The target was a cupin type-2 domain-containing protein from Actinomycetes, possibly represented here by a single domain, and the binder was an 89-residue minibinder. All structures and effects reported here were computed by modelling the complex, and none was measured.

Target sequence: MTEKTTLAPVIRRAGEGEKRWFFGGGVFTWKLGSADEEISLIEIDMVEGKWTPVHTHPVSESMWVLDGQIRYRINDDEHELGAGDFVMVPPGVPHAFLVTSGTAKVLGIQPTCECEPFYLGASEPFEGSACIVDFTRIARSAEENGGIEIVGPPPF

Starting binder sequence: SRKSRIRLIMFPSPDGGFIVVYLKKGNLFRLDFDEDGDLIDVVDDDDDDDDDDIDEDLIEKLAEVVKENAGDDSREVYRELWEVVKEAQ

Predicted complex (target, then binder):
């Protein structure tokens, strides 16, 4: 017997879902995974020039590019991804990316919600947010909740 | 896998400068730089249960890198800062 008796069907229209400002720079819109769901599906609006250091996650992470262009590094291999393109990075595999278009929109996919505490601790409700990048909040969330490891500087 | 979760993060500041976050043994140190690359504040995290003190020698080295490279691409500065932290381990 579970706490949840039955998961209800979910429909979210374009732009719908819980929105949070992610302190690394971007608006996260949860399609699934912000509550009792078992899979994480986050639509991410990224600004021009958004970049990451080289990092890993403890779970597989996929990115489906919905709009824009992203230069993506996996280990030592580089790829340019545009709308419609898809990438999956296994757990523990170093990767990084750089938005090379004006903006980009992607669907971030993780098959579990193991990293959700990290994302929630590293973000705030979008309504009322000053939308300020604050990596101190990212670092604190990673220390408290896990979900990410930074293993190198940005490769681009 | 590395033993530390996050060791160094650099990112732009709303005021036109940038911020370097350094993590050591669970303690966060935040270094605020102005747009000329001058260090203007050092903030230790409120978690005061650890014995670790601010490593002032490391902070001086990081500040020298930032100042010497003021105006360079921030990602290139980040790579230089990463090497300083690596060598300090």
């Amino acid at each position: 017997m579970t706490e949840k008796t039955t998961l209800a069907p979910v429909i979210r229209r374009a732009g719908e879902g819980e929105k949070r400002w992610f302190f690394g720079g971007g608006v996260f819109t949860w399609k699934l995974g912000s509550a009792d769901e078992e899979i994480s599906l986050i639509e991410i609006d990224m600004v021009e020039g958004k970049w990451t250091p080289v990092h890993t996650h403890p779970v597989s992470e996929s990115m489906w590019v919905l709009d824009g262009q992203i230069r993506y590094r996996i280990n030592d291999d580089e790829h340019e991804l545009g709308a419609g393109d898809f990438v999956m990075v296994p757990p523990g595999v170093p990767h990084a990316f750089l938005v090379t278009s004006g903006t980009a929109k992607v669907l971030g996919i993780q098959p579990t919600c193991e990293c959700e505490p990290f994302y929630l601790g590293a973000s705030e409700p979008f309504e009322g947010s000053a939308c300020i990048v604050d990596f101190t909040r990212i670092a604190r969330s990673a220390e408290e909740n896990g979900g990410i490891e930074i293993v190198g500087p940005p490769p681009f | 896998s590395r033993k530390s979760r996050i060791r160094l993060i650099m990112f732009p500041s709303p005021d036109g400068g940038f911020i370097v976050v350094y993590l050591k043994k669970g303690n966060l140190f935040r270094l605020d730089f102005d747009e000329d690359g001058d260090l203007i504040d050092v903030v230790d995290d409120d978690d005061d249960d650890d014995d670790d003190d601010i490593d002032e020698d490391l902070i001086e080295k990081l500040a020298e890198v930032v100042k010497e490279n003021a105006g360079d691409d921030s990602r290139e500065v980040y790579r230089e800062l990463w090497e300083v932290v690596k060598e300090a381990q």

The site lay mostly near the target's C terminus. It included a helix bearing F135, T136, A139, R140 and E143, the preceding loop from I132 to D134, and a strand segment from I150 to G152 that led into the tail P153, P154, P155 and F156. Target residues W51, P53 and L98 completed the surface.

## Mutant 1: position 78

Changing Y to R at position 78, in the binder's second helix, caused a large predicted loss relative to the starting design. The tyrosine had rested against target W51, P153 and P154, whereas the mutant could not be placed on the target with confidence. Tryptophan and proline rings offer good surfaces for an aromatic side chain, and a flexible, charged arginine was probably a poor substitute. The change was discarded.

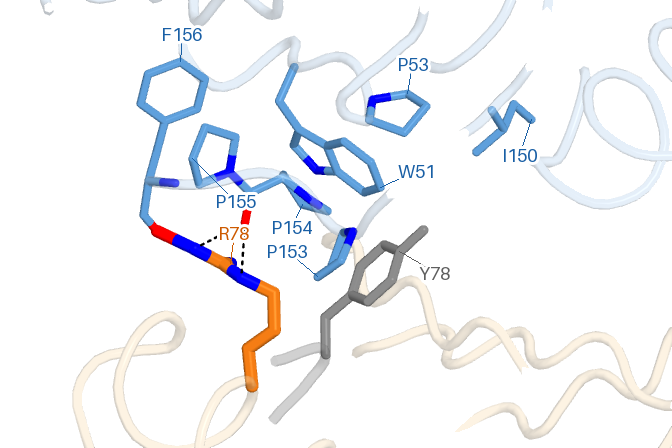
Y to R at binder position 78 near target W51, P153 and P154, with the old side chain gray, the new one orange and target residues blue, as in all close-ups. These views use one predicted model apiece and draw its polar contacts as dashes; some don't hold up in repeat predictions, and the text doesn't count them.

## Mutant 2: position 8

With L to Y at position 8, in the first strand, the binder outperformed the starting design in silico. The leucine had only grazed target I150, while the tyrosine packed against it. The larger ring plausibly covered more of this hydrophobic side chain. This mutant became the best design so far.

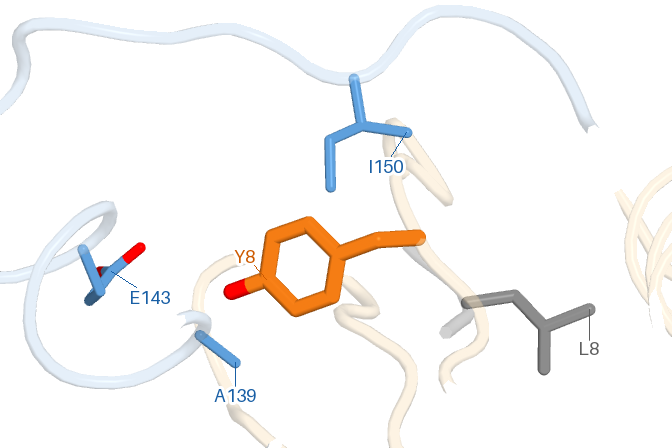
L to Y at binder position 8, with target A139, E143 and I150.

## Mutant 3: position 30

Predicted affinity fell sharply with R to D at position 30, in the third strand. The arginine had made only marginal contact with target T136, yet the mutant had no reliable bound arrangement. So small a contact did not explain the loss. Aspartate is short and poorly suited to strands, which may have mattered, and the change was dropped.

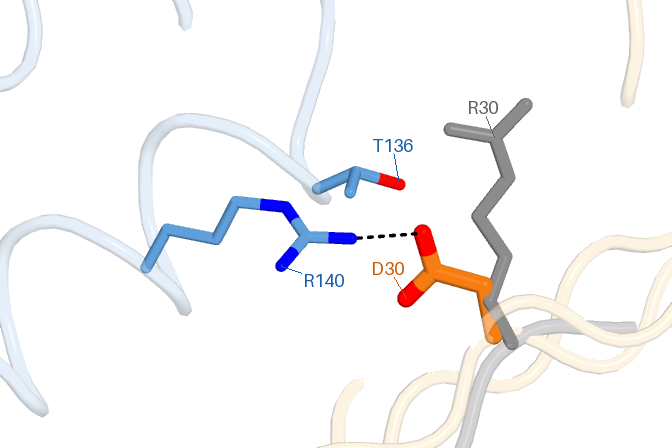
R to D at binder position 30, with target T136 and R140.

## Mutant 4: position 45

The change of D to A at position 45, in a binder loop, was predicted to be strongly deleterious. The aspartate had formed a salt bridge with target R140, and without it the modelled placement became uncertain. Alanine has neither the charge nor the hydrogen-bond acceptors to pair with arginine, suggesting that this bridge helped to hold the binder against the target helix. D45 was retained.

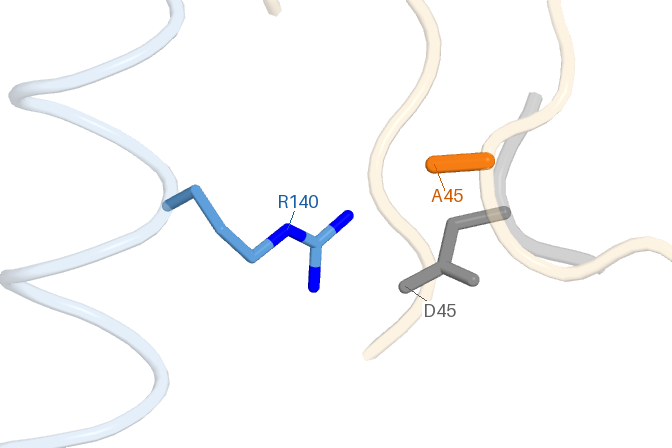
D to A at binder position 45 near target R140, with the mutant laid onto the earlier design's pose.

## Mutant 5: position 82

A mutant carrying W to Y at position 82, in the second helix, scored far below the best design so far. The tryptophan had lain along target I150, V151, G152 and P153; with tyrosine, no dependable complex emerged. Glycine leaves the backbone exposed to a broad, flat side chain, and a single ring probably covered too little of this stretch. The tryptophan stayed.

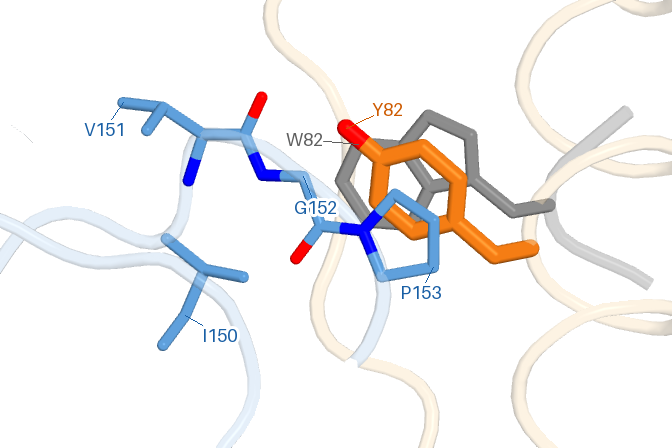
W to Y at binder position 82, with target I150, V151, G152 and P153.

## Mutant 6: positions 8, 28 and 78

Together, Y to L at position 8, L to F at position 28 and Y to F at position 78 underperformed the best design so far in silico. The restored leucine at position 8 lost steady contact with target I150. In the third strand, F28 kept the leucine's contacts with target A139 and R140 and also reached E143. F78 still met target W51, P153 and P154, but no longer P53, which the tyrosine had reached in the best design so far.

The loss agreed with the earlier preference for tyrosine at position 8, but it could not be assigned to any one change. None was carried forward.

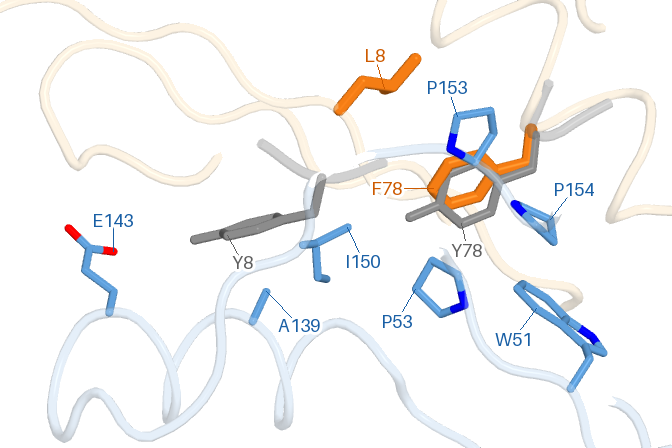
Y to F at binder position 78 and Y to L at position 8, with target residues including W51, P53, I150, P153 and P154.

## Mutant 7: position 79

A large predicted loss followed R to W at position 79, in the second helix. The arginine had packed against target P153 and hydrogen-bonded to the backbone of P154, while the mutant's position on the target was poorly defined. Arginine combines a nonpolar stem with hydrogen-bond donors at its tip, and the rigid tryptophan probably could not reproduce that reach and geometry. R79 was kept.

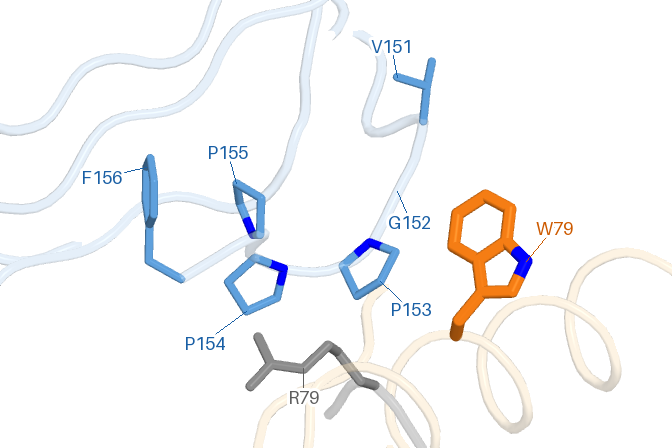
R to W at binder position 79, with the target segment from V151 to F156.

## Mutant 8: position 75

The conservative change of R to K at position 75, also in the second helix, scored far below the best design so far. The arginine had contacted target W51, L98 and P154 and donated a hydrogen bond to the backbone of F156. Lysine gave no trustworthy model of the complex, so positive charge alone appeared insufficient. Arginine's flat guanidinium group, which can both lie against rings and donate hydrogen bonds, may have been the important feature. The change was rejected.

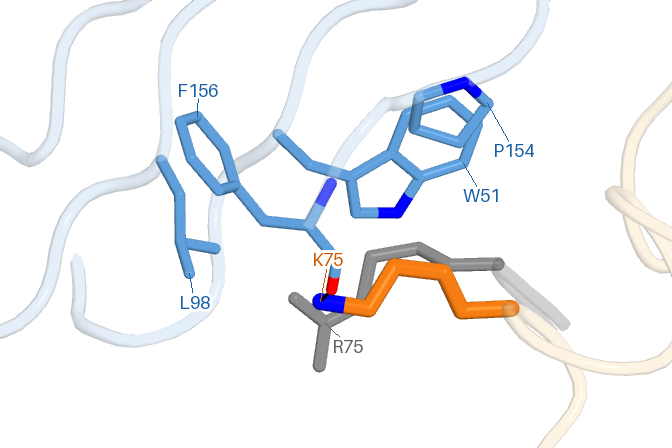
R to K at binder position 75, with target W51, L98, P154 and F156.

## Mutant 9: position 82

Predicted affinity dropped steeply with V in place of W at position 82. The tryptophan's packing along target I150 to P153 gave way to an uncertain placement. Valine is hydrophobic but small, and its branched side chain is less favorable in a helix. Taken with the tyrosine mutant, this suggested a need for tryptophan's full surface, and W82 again remained.

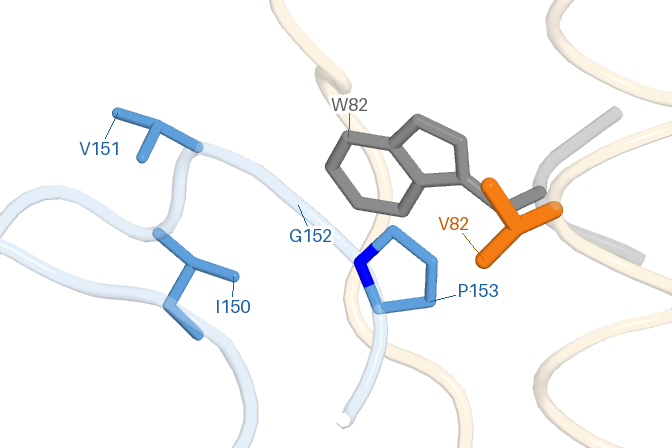
W to V at binder position 82 near target I150 to P153, with the mutant laid onto the earlier design's pose.

## Mutant 10: positions 11, 30 and 75

The combination of F to I at position 11, R to E at position 30 and R to W at position 75 was predicted to be highly deleterious. Beforehand, F11 in the first strand had lightly touched target F135, and R30 had brushed T136. R75 had engaged target W51, L98, P154 and the F156 backbone. The mutant could not be positioned reliably. Loss of R75 was a plausible contributor, given the lysine result, but the effects were not separable and all three changes were set aside.

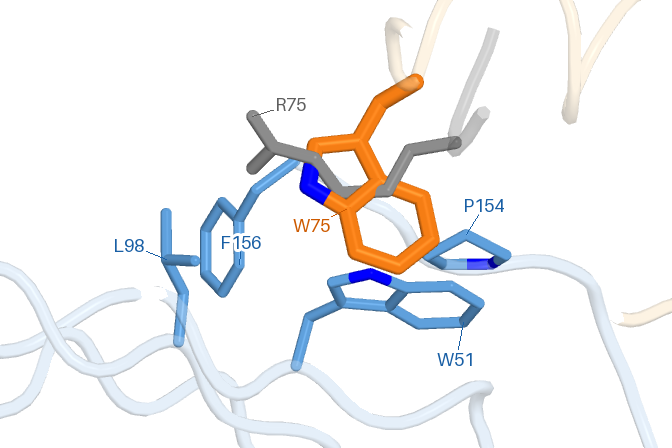
R to W at binder position 75 near target W51, L98, P154 and F156, with the mutant laid onto the earlier design's pose.

## Mutant 11: position 28

With L to Q at position 28, the binder underperformed by a wide margin in silico. The leucine had packed against A139 and R140 on the target helix, and the glutamine mutant lacked a well-defined binding mode. An alanine methyl group and an arginine stem present a nonpolar surface, which probably suited a polar amide poorly. The leucine was retained.

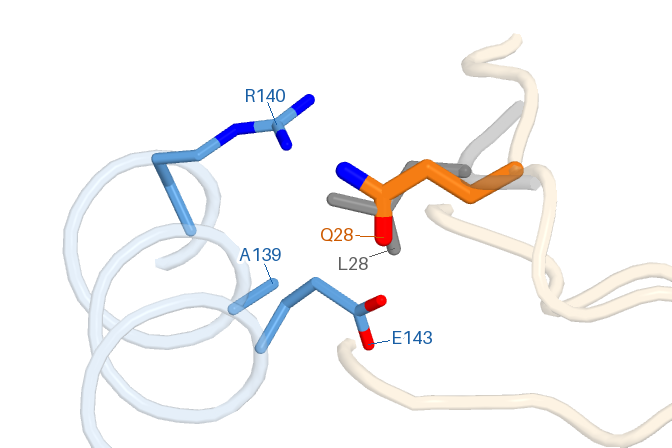
L to Q at binder position 28 near target A139, R140 and E143, with the mutant laid onto the earlier design's pose.

## Mutant 12: positions 7, 23 and 30

Combining R to F at position 7, L to V at position 23 and R to E at position 30 produced a predicted gain. In the first strand, R7 had lacked a stable target contact, whereas F7 packed against target A139, A142 and I150, a nonpolar patch well matched to an aromatic ring. In the second strand, V23 preserved the leucine's contact with target E143. E30 replaced a glancing contact with target T136 by a hydrogen bond. Elsewhere, binder R75 lost its contact with target L98.

The new packing and hydrogen bond could both have helped, although neither was tested alone. Glutamate's acceptability here argued against negative charge as the sole cause of the earlier aspartate loss; its longer reach or the accompanying changes may have made the difference. All three changes entered the best design so far.

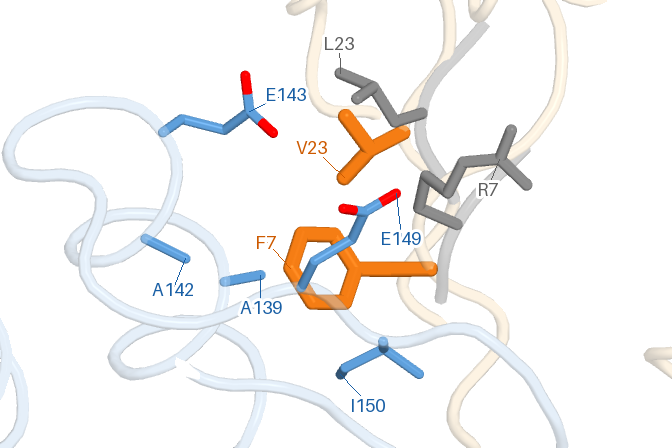
R to F at binder position 7 and L to V at position 23, with target A139, A142, E143, E149 and I150.

## Mutant 13: position 2

The change of R to Y at position 2, in the binder's N-terminal loop, was predicted to be neutral. The arginine had been only fringe contact for target E149, and the tyrosine made no persistent contact. This position appeared to contribute little, and the change was not adopted.

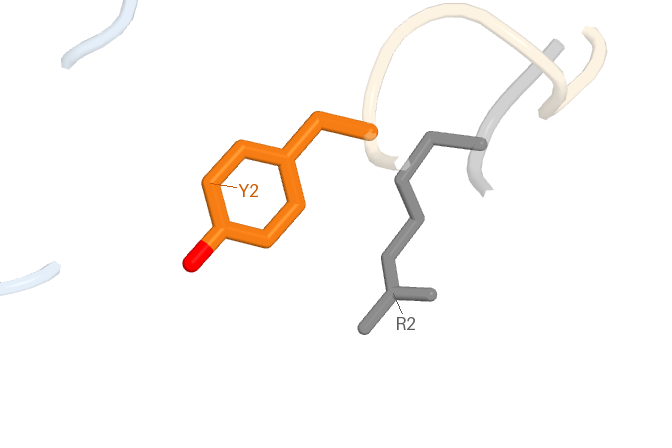
R to Y at binder position 2, with the old binder laid onto the new pose and no target residue close enough to be drawn.

## Mutant 14: position 10

Predicted affinity rose with M to V at position 10, in the first strand. The methionine had no consistent target contact, and the valine only just reached target W51, which hardly explained the gain. Valine favors strands and may have steadied the segment bearing binder F7, I9 and F11. The mutant became the best design so far.

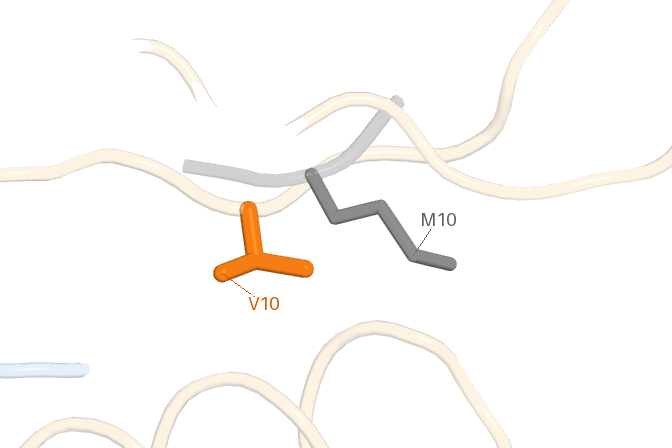
M to V at binder position 10, with no target residue close enough to be drawn.

## Mutant 15: position 11

Changing F to K at position 11 brought a large predicted loss. In the best design so far, the phenylalanine had packed against target D134, F135 and T136. The lysine instead formed a salt bridge with D134 and a hydrogen bond to T136. These polar interactions apparently did not make up for the lost ring packing, perhaps because exposed charged groups already interact well with water. F11 was kept.

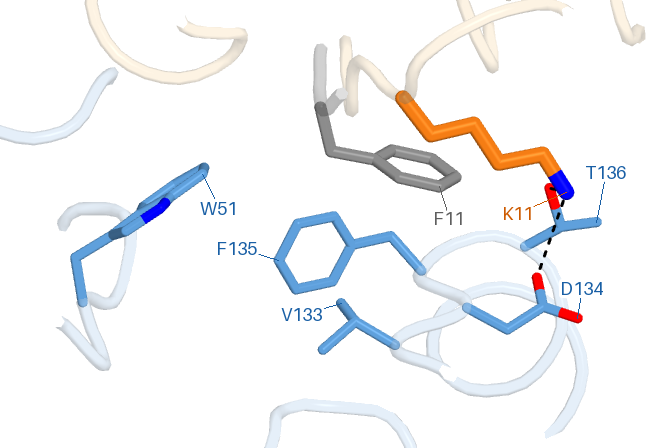
F to K at binder position 11, with target W51 and V133 to T136.

## Mutant 16: position 78

A mutant with Y to V at position 78 scored far below the best design so far. The tyrosine had contacted target W51, P53, P153 and P154, while valine left the complex without a credible arrangement. Both nonaromatic replacements had thus incurred large predicted losses, whereas phenylalanine had preserved most contacts in a combined mutant. This pattern suggested that the site favored an aromatic ring, and Y78 stayed.

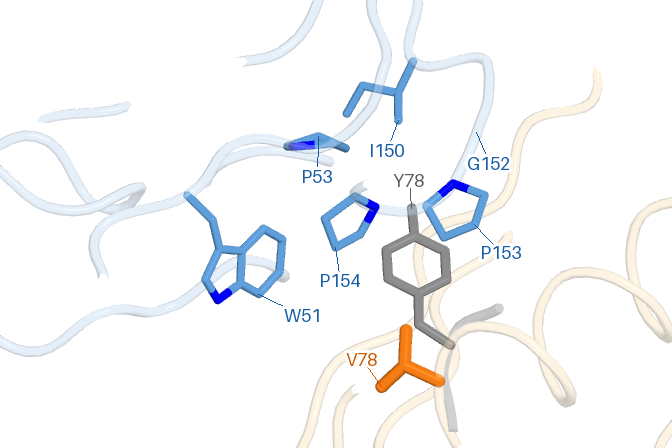
Y to V at binder position 78, with target residues including W51, P53, P153 and P154.

## Mutant 17: position 25

Predicted affinity was essentially unchanged by K to E at position 25, in a binder loop. Neither side chain made lasting contact with the target, which probably explained why the charge reversal mattered so little. The change was not carried forward.

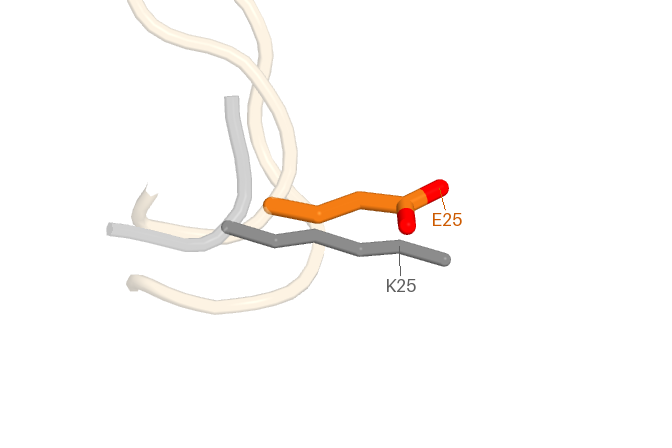
K to E at binder position 25, with no target residue close enough to be drawn.

## The resulting design

The best design overall was mutant 14, which scored far above the starting design and had a confidently predicted interface. It carried R to F at position 7, L to Y at position 8, M to V at position 10, L to V at position 23 and R to E at position 30.

Final binder sequence: SRKSRIFYIVFPSPDGGFIVVYVKKGNLFELDFDEDGDLIDVVDDDDDDDDDDIDEDLIEKLAEVVKENAGDDSREVYRELWEVVKEAQ

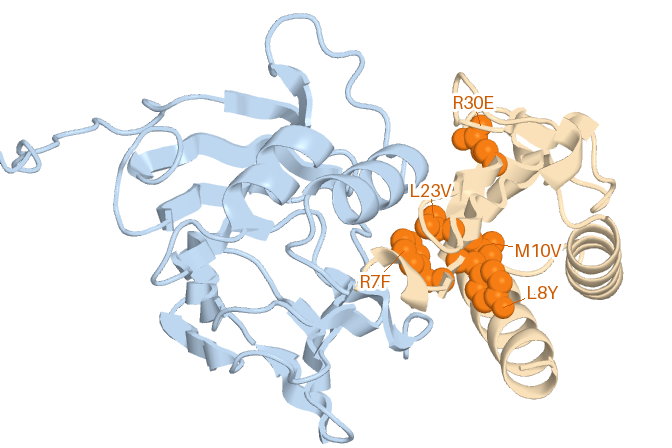
The whole final complex, with the target pale blue, the binder pale orange and side chains that differ from the start shown as orange spheres.

## What the predictions favored

Against target W51 and the proline-rich tail, the predictions favored a specific set of side chains on the binder's second helix. These were arginine at position 75, an aromatic ring at 78 (tyrosine in the best design), arginine at 79 for its hydrogen bond to the P154 backbone, and tryptophan at 82 across V151 to P153.

Along the target helix, they favored largely nonpolar strand residues: binder F11 against D134 to T136, L28 against A139 and R140, and, as part of a combined change, F7 against A139 and I150. Binder I9, V21 and V23 added further packing. Binder D45 supplied the acidic partner for target R140, while E30 hydrogen-bonded to target T136 despite lying near the like-charged D134. Tyrosine at position 8 and valine at position 10 were also preferred, although neither was among the final model's main contacts.

The predictions disfavored smaller side chains at binder positions 78 and 82, polar or charged replacements at 11 and 28, aspartate at 30, and removal of the charge at 45. Lysine at 75 and tryptophan at 79 were likewise poor substitutes for arginine, whereas the changes tried at the peripheral positions 2 and 25 made little predicted difference.